Engineer: A tryptophan sits between two methionines on one helix of this site, with proline-rich loops nearby. The target is a bacterial YCII-related domain-containing protein, and the binder is an 83-residue helical minibinder.

Target: MPKFLAVYTGTPPGPDAGPPSAEVIARGMKAWQDWMEQHASQIVDAGGPLGATKKASKAGVTDTKNNLSGYVIVEAASHDAAARLFENHPHFSIFPGEAVEIMTCPPIPTMD

Starting binder: SAAEERRRFNRLLRRQLLFALIMEARLYVDDEDEFEEVMRAVRQFMREDTDDDVAAEEIFRGVVELYEKFLEIIEKFKRLREQ

In silico complex, binder last:
Amino acid sequence: MPKFLAVYTGTPPGPDAGPPSAEVIARGMKAWQDWMEQHASQIVDAGGPLGATKKASKAGVTDTKNNLSGYVIVEAASHDAAARLFENHPHFSIFPGEAVEIMTCPPIPTMD
Amino acid sequence: SAAEERRRFNRLLRRQLLFALIMEARLYVDDEDEFEEVMRAVRQFMREDTDDDVAAEEIFRGVVELYEKFLEIIEKFKRLREQ
């Protein structure tokens, strides 16, 4: 099956928004467990959270920020099918995440 | 066996719940030294919560309790910054 990179995105909430309550976290973790029970067989690389960012460019190595907070690699029959795995995902439907962005991973042809 | 499959699922579940929890905590802790304290709590949890034979509900409950510790850490650093 084709592989797709799914990147979890999010930005810090505003100064008036505190972290989620323990009740919200419990609800979100239950939804993550349900998501796992439905889709775990399609996870190719379980991924993980993403941390601090350094940028290597013509200006050298610098510290920078982006909104990428985690990743996973999945397989699915199509790009649309891969995206549908993340419909109503708890990351953005219960937790204060922004979205999940699902992109194709075009294979590099192998030489015979 | 069913027991081995359950243990394998529980290991993956624990990993994925921690993934979700760490990812969400990162949104509230920008400083690397402060976030290292969050990660220390995660590593301690992993050393203490190694039983893959428990019900998935026990894993779930343990991760929620770990989040309550995250809230304490976040509040501690908020207080320190306001001094």

Analyst: Every structure here is a prediction, and every change in binding is computed from those structures rather than measured.

Engineer: What does Met23Phe do in the binder's first helix?

Analyst: It is predicted to bind worse. Both side chains touch target Tyr8, Trp32, Ser69 and His91, so the contacts don't explain the drop. A rigid ring may fit there less comfortably.

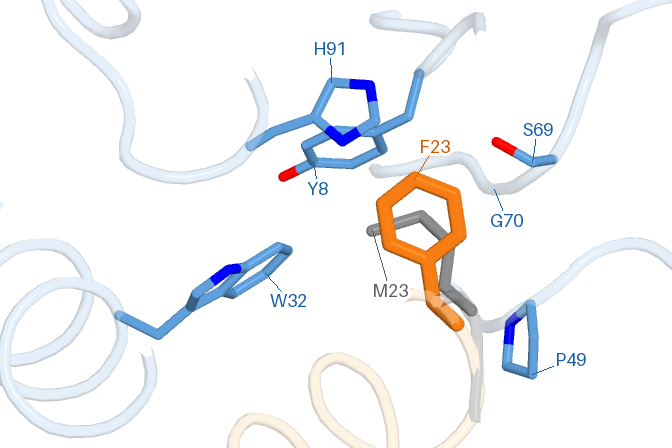
Met23Phe, with the old side chain gray, the new one orange, and target residues including Tyr8, Trp32 and His91 blue. Throughout, dashed lines are the polar contacts of just the one model drawn; the text follows the consensus of the predictions, so the two can differ.

Engineer: And Leu13Gly, on the same helix?

Analyst: Predicted affinity is lower. Leucine rests against target Gln33, whereas glycine only grazes target Met36. Lost packing and glycine's poor helix propensity probably both contribute.

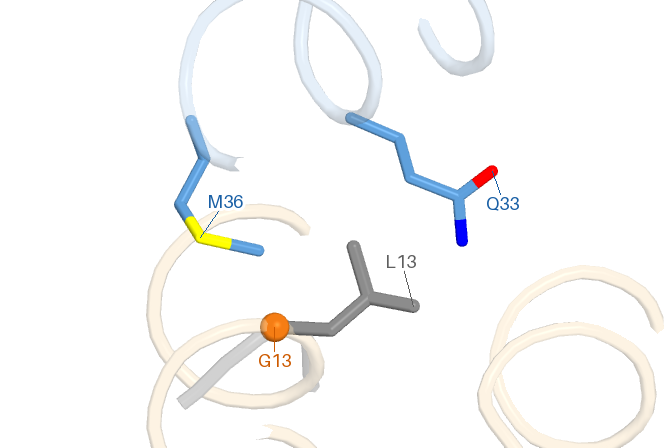
Leu13Gly beside target Gln33 and Met36.

Engineer: How does Phe19Arg fare?

Analyst: It scores below the starting design. Phenylalanine lies across target Tyr8, Gly47 to Pro49, Gly70 and Tyr71. Arginine hydrogen-bonds to the target's Gly47 backbone but gives up much of that packing, apparently a poor trade.

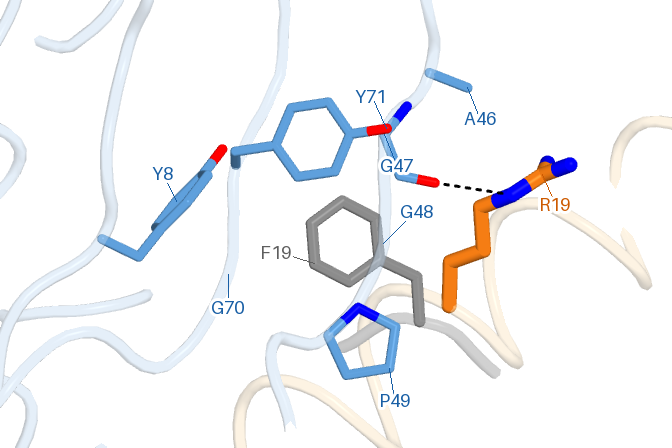
Phe19Arg with target Tyr8, Gly47, Pro49 and Tyr71.

Engineer: What about shortening an acid with Glu24Asp?

Analyst: That is predicted to be neutral. Glutamate hydrogen-bonds to target His91 and touches Phe95, while aspartate merely brushes target Pro20, Phe95 and Pro96. The bond seems dispensable.

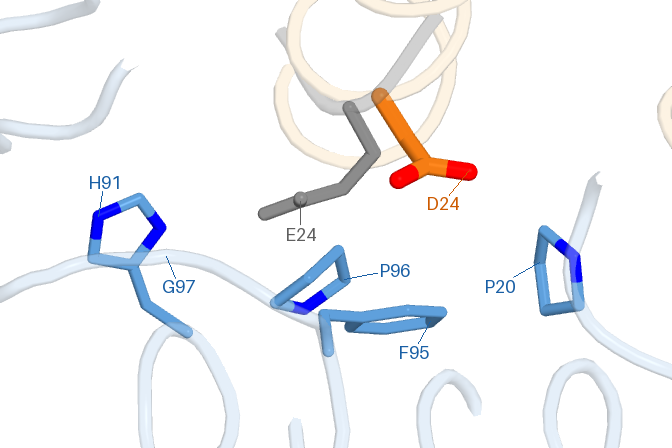
Glu24Asp near target Pro20, His91, Phe95 and Pro96.

Engineer: Does Leu17Met change anything?

Analyst: It scores level with the start. Methionine keeps leucine's contact with target Met29 and reaches target Trp32 and Gln33 too, so touching more residues need not help.

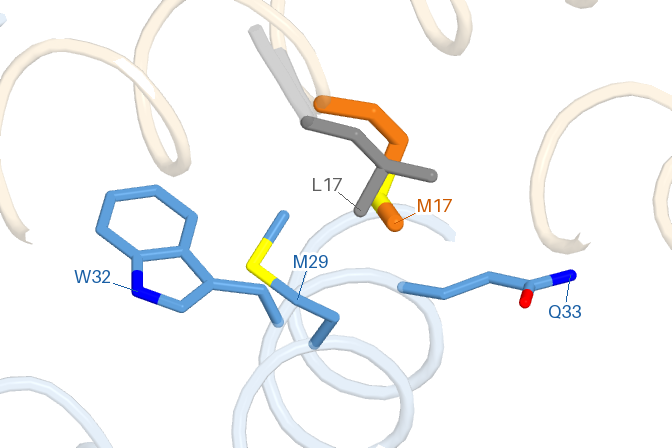
Leu17Met beside target Met29, Trp32 and Gln33.

Engineer: What happens with Tyr28Thr?

Analyst: Predicted affinity hardly moves. Tyrosine spreads over target Pro13, Gly18 to Pro20, and Pro96, and threonine retains only Pro19. That broad loop contact appears to contribute little.

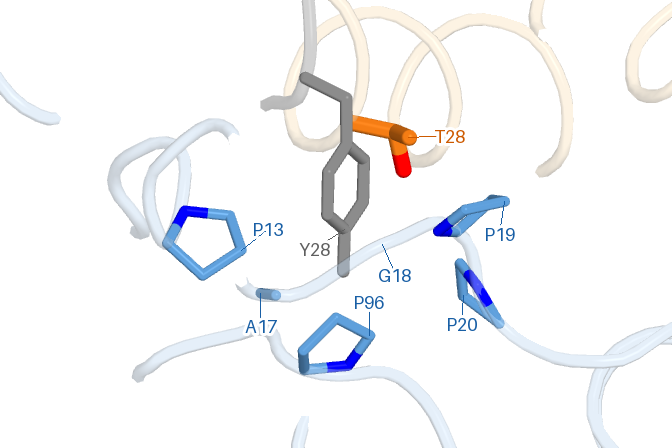
Tyr28Thr with target Pro13, Pro19, Pro20 and Pro96.

Engineer: And adding a hydroxyl with Phe9Tyr?

Analyst: It is expected to bind about as well as the start. The ring still meets target Glu37 and adds hydrogen bonds to target Gln33 and Glu37, which may simply replace bonds to water.

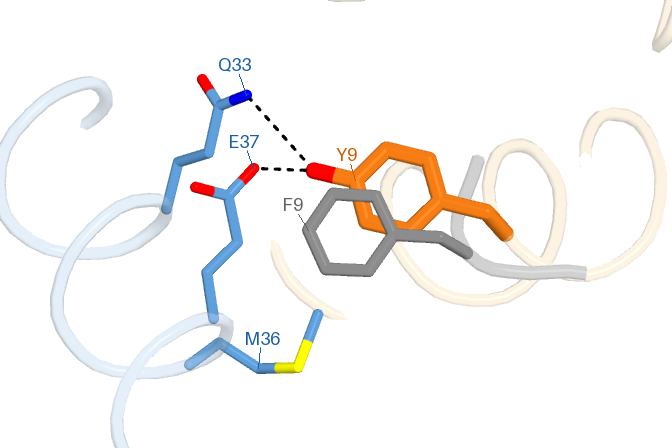
Phe9Tyr near target Gln33, Met36 and Glu37.

Engineer: What does Ile74Tyr do in the binder's third helix?

Analyst: It is predicted to bind better, and becomes the best design so far. Both residues touch target Pro19, but aromatic rings often stack well on proline. Contacts also shift elsewhere, with binder Val63 reaching target Met29 and binder Glu68 reaching target Ala22, so the benefit may be partly indirect.

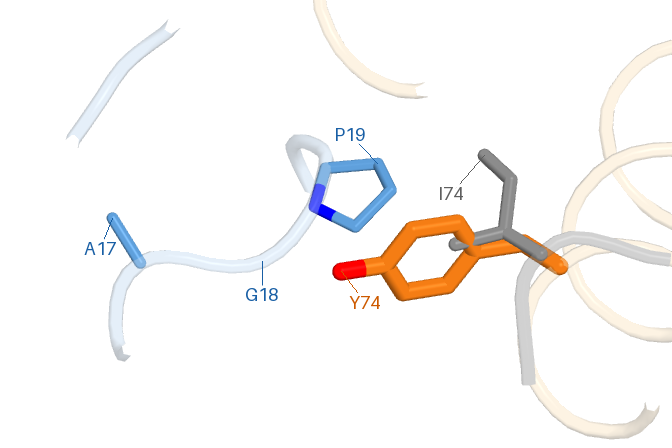
Ile74Tyr beside target Ala17, Gly18 and Pro19.

Engineer: With Tyr74 in the binder, how does Phe19Lys compare?

Analyst: It scores about the same. Lysine loses the ring's contact with target Tyr8, but lies along target Trp32, Gly48 and Pro49 and hydrogen-bonds to the backbone of Ala46 and Tyr71. Binder Arg15 loses its bonds to the target backbone, so gains and losses may cancel.

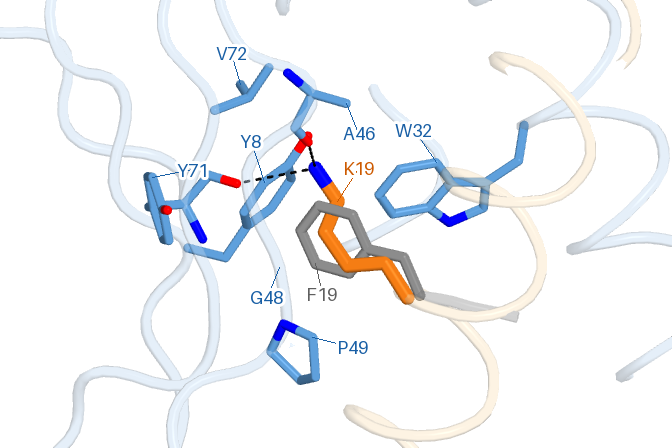
Phe19Lys with target Trp32, Ala46, Pro49 and Tyr71.

Engineer: What about Ala20Trp, next door?

Analyst: The mutation is predicted to be deleterious. Alanine sits against target Met29 and Trp32. Tryptophan adds target Ile25 and Phe95, but probably crowds a spot where the helices approach closely.

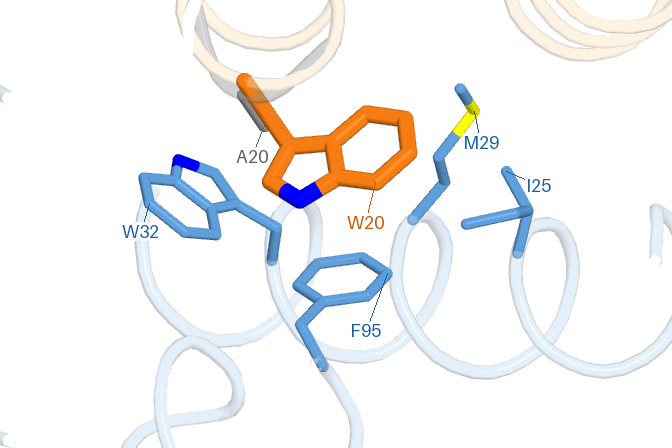
Ala20Trp among target Ile25, Met29, Trp32 and Phe95.

Engineer: And Asp30Tyr, in the loop after the binder's first helix?

Analyst: Predicted affinity is essentially unchanged. A salt bridge with target Lys65 gives way to ring packing against the same lysine, seemingly an even exchange.

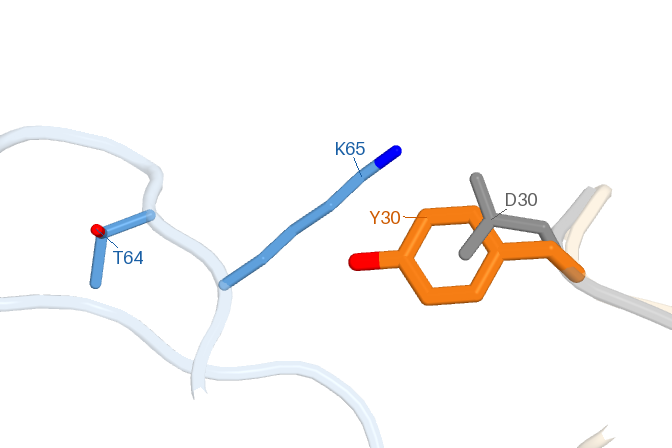
Asp30Tyr beside target Thr64 and Lys65.

Engineer: How does the round with Phe19Tyr go?

Analyst: That variant is expected to be a weaker binder. It keeps most of the ring's contacts and hydrogen-bonds to the target backbone at Gly48 and Tyr71, while binder Arg15 loses hold of target Ala46. Accommodating the hydroxyl may cost more than its bonds return.

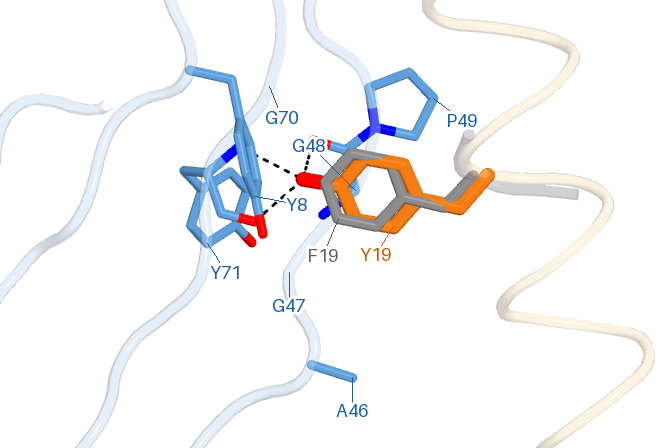
Phe19Tyr with target Tyr8, Gly48, Pro49 and Tyr71.

Engineer: And Phe19Met?

Analyst: It scores above the best design so far and is carried forward. Methionine keeps target Tyr8, Gly48 and Pro49 while releasing Gly70 and Tyr71. A slim, flexible, nonpolar chain may settle best against this glycine-rich surface. Lysine has a similar shape but carries a charge, and arginine and tyrosine are both bulkier and more polar.

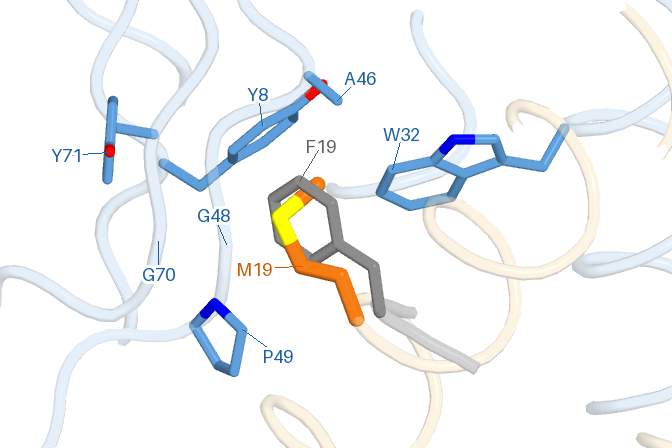
Phe19Met with target Tyr8, Gly48, Pro49 and Gly70.

Engineer: On the Phe19Met/Ile74Tyr design, what does Asp30Trp do?

Analyst: It is predicted to be neutral. Like tyrosine, tryptophan leans on target Lys65 in place of the salt bridge, suggesting that the charge is optional.

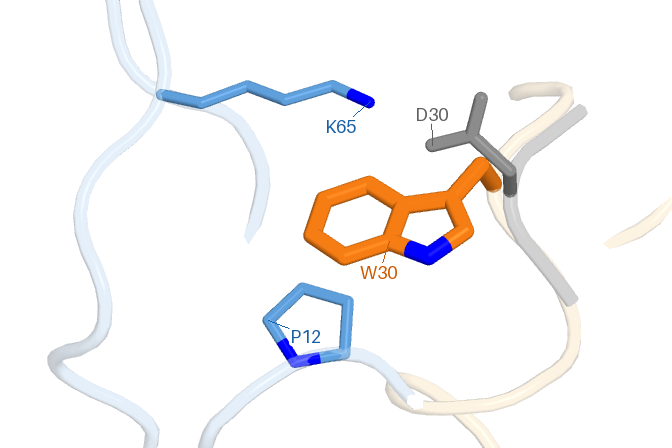
Asp30Trp near target Pro12 and Lys65.

Engineer: What about Phe60Val, in the binder's third helix?

Analyst: Predicted affinity is higher, so valine stays. Phenylalanine touches target Ala26, Met29 and Lys30, whereas valine meets target Met29 and Gln33. The smaller group may seat more easily against that helix, though the contacts alone don't establish why.

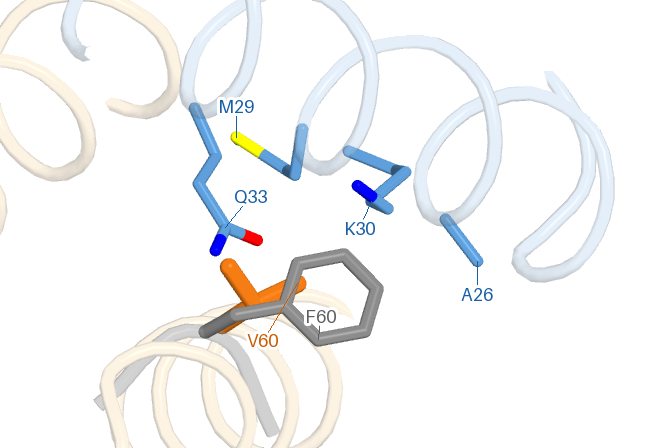
Phe60Val beside target Ala26, Met29, Lys30 and Gln33.

Engineer: With that included, how does Tyr28Met fare?

Analyst: It scores level with the best design so far. Methionine keeps target Pro13, Gly18 and Pro19 but loses Pro20. As with threonine, the ring seems unnecessary.

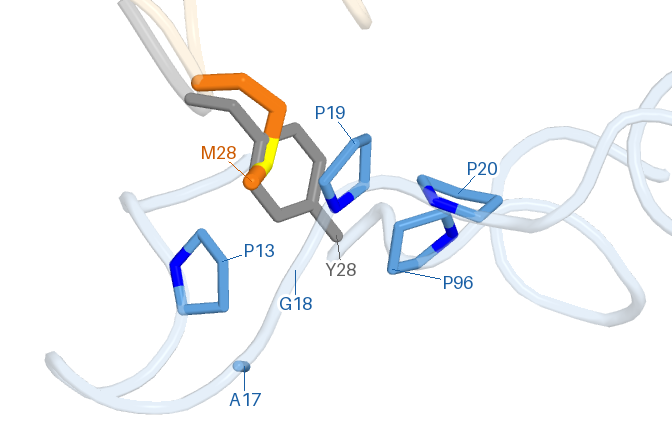
Tyr28Met with target Pro13, Gly18, Pro19 and Pro20.

Engineer: And Gln16Met?

Analyst: It is predicted to bind about equally well. Both residues touch target Met36. Methionine swaps a hydrogen bond to the target's Ala46 backbone for packing against Ala46 and Trp32, which plausibly compensates.

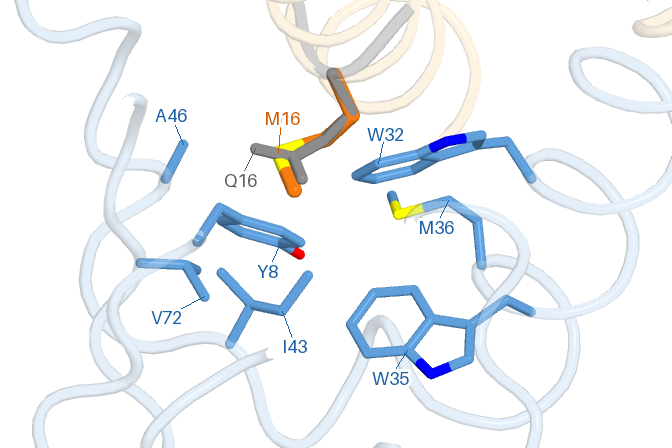
Gln16Met near target Trp32, Met36 and Ala46.

Engineer: What does Glu24Asp do in this background?

Analyst: Again it is predicted to be neutral. Both acids touch target Phe95 and Pro96. Elsewhere, binder Tyr67 loses its bond to the target's Pro20 backbone, while binder Gln16 and Met19 gain contact with target Trp32.

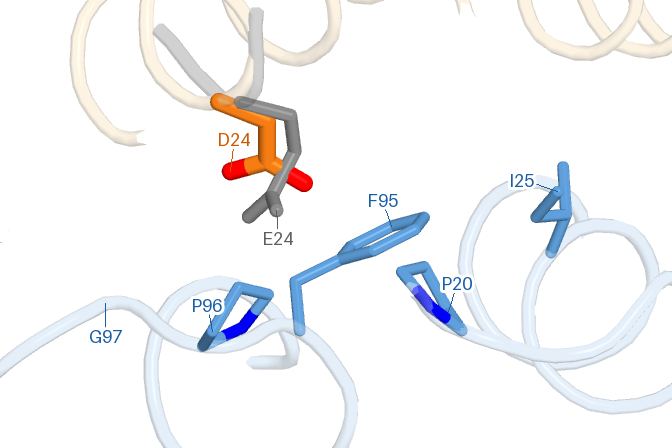
Glu24Asp beside target Pro20, Phe95 and Pro96.

Engineer: Which design ranks highest overall?

Analyst: Phe19Met/Phe60Val/Ile74Tyr, which scores far above the start and has a confidently predicted interface.

Its sequence: SAAEERRRFNRLLRRQLLMALIMEARLYVDDEDEFEEVMRAVRQFMREDTDDDVAAEEIVRGVVELYEKFLEIYEKFKRLREQ

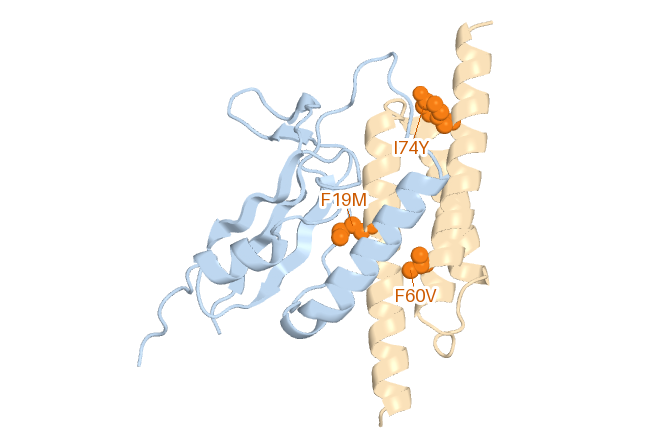
The whole final complex, with the target pale blue, the binder pale orange and the side chains that differ from the start as orange spheres.

Engineer: So what does this target want from a binder?

Analyst: The predictions favor a largely nonpolar face built from two helices, with side chains sized to fit. On the first, binder Met19 and Met23 meet target Tyr8, and flexible methionine ranks best among the residues tried at both positions. Binder position 20 favors small alanine over tryptophan against target Met29 and Trp32, and position 13 favors leucine over glycine. On the third helix, the preferences are compact valine at binder position 60, against target Met29, and aromatic tyrosine at 74, against target Pro19.

Binder positions 9, 16, 17, 24, 28 and 30 tolerate the substitutions tried, and extra hydrogen bonds bring no dependable predicted gain. The choices the predictions advise against in the binder are glycine at 13, arginine or tyrosine at 19, tryptophan at 20 and phenylalanine at 23.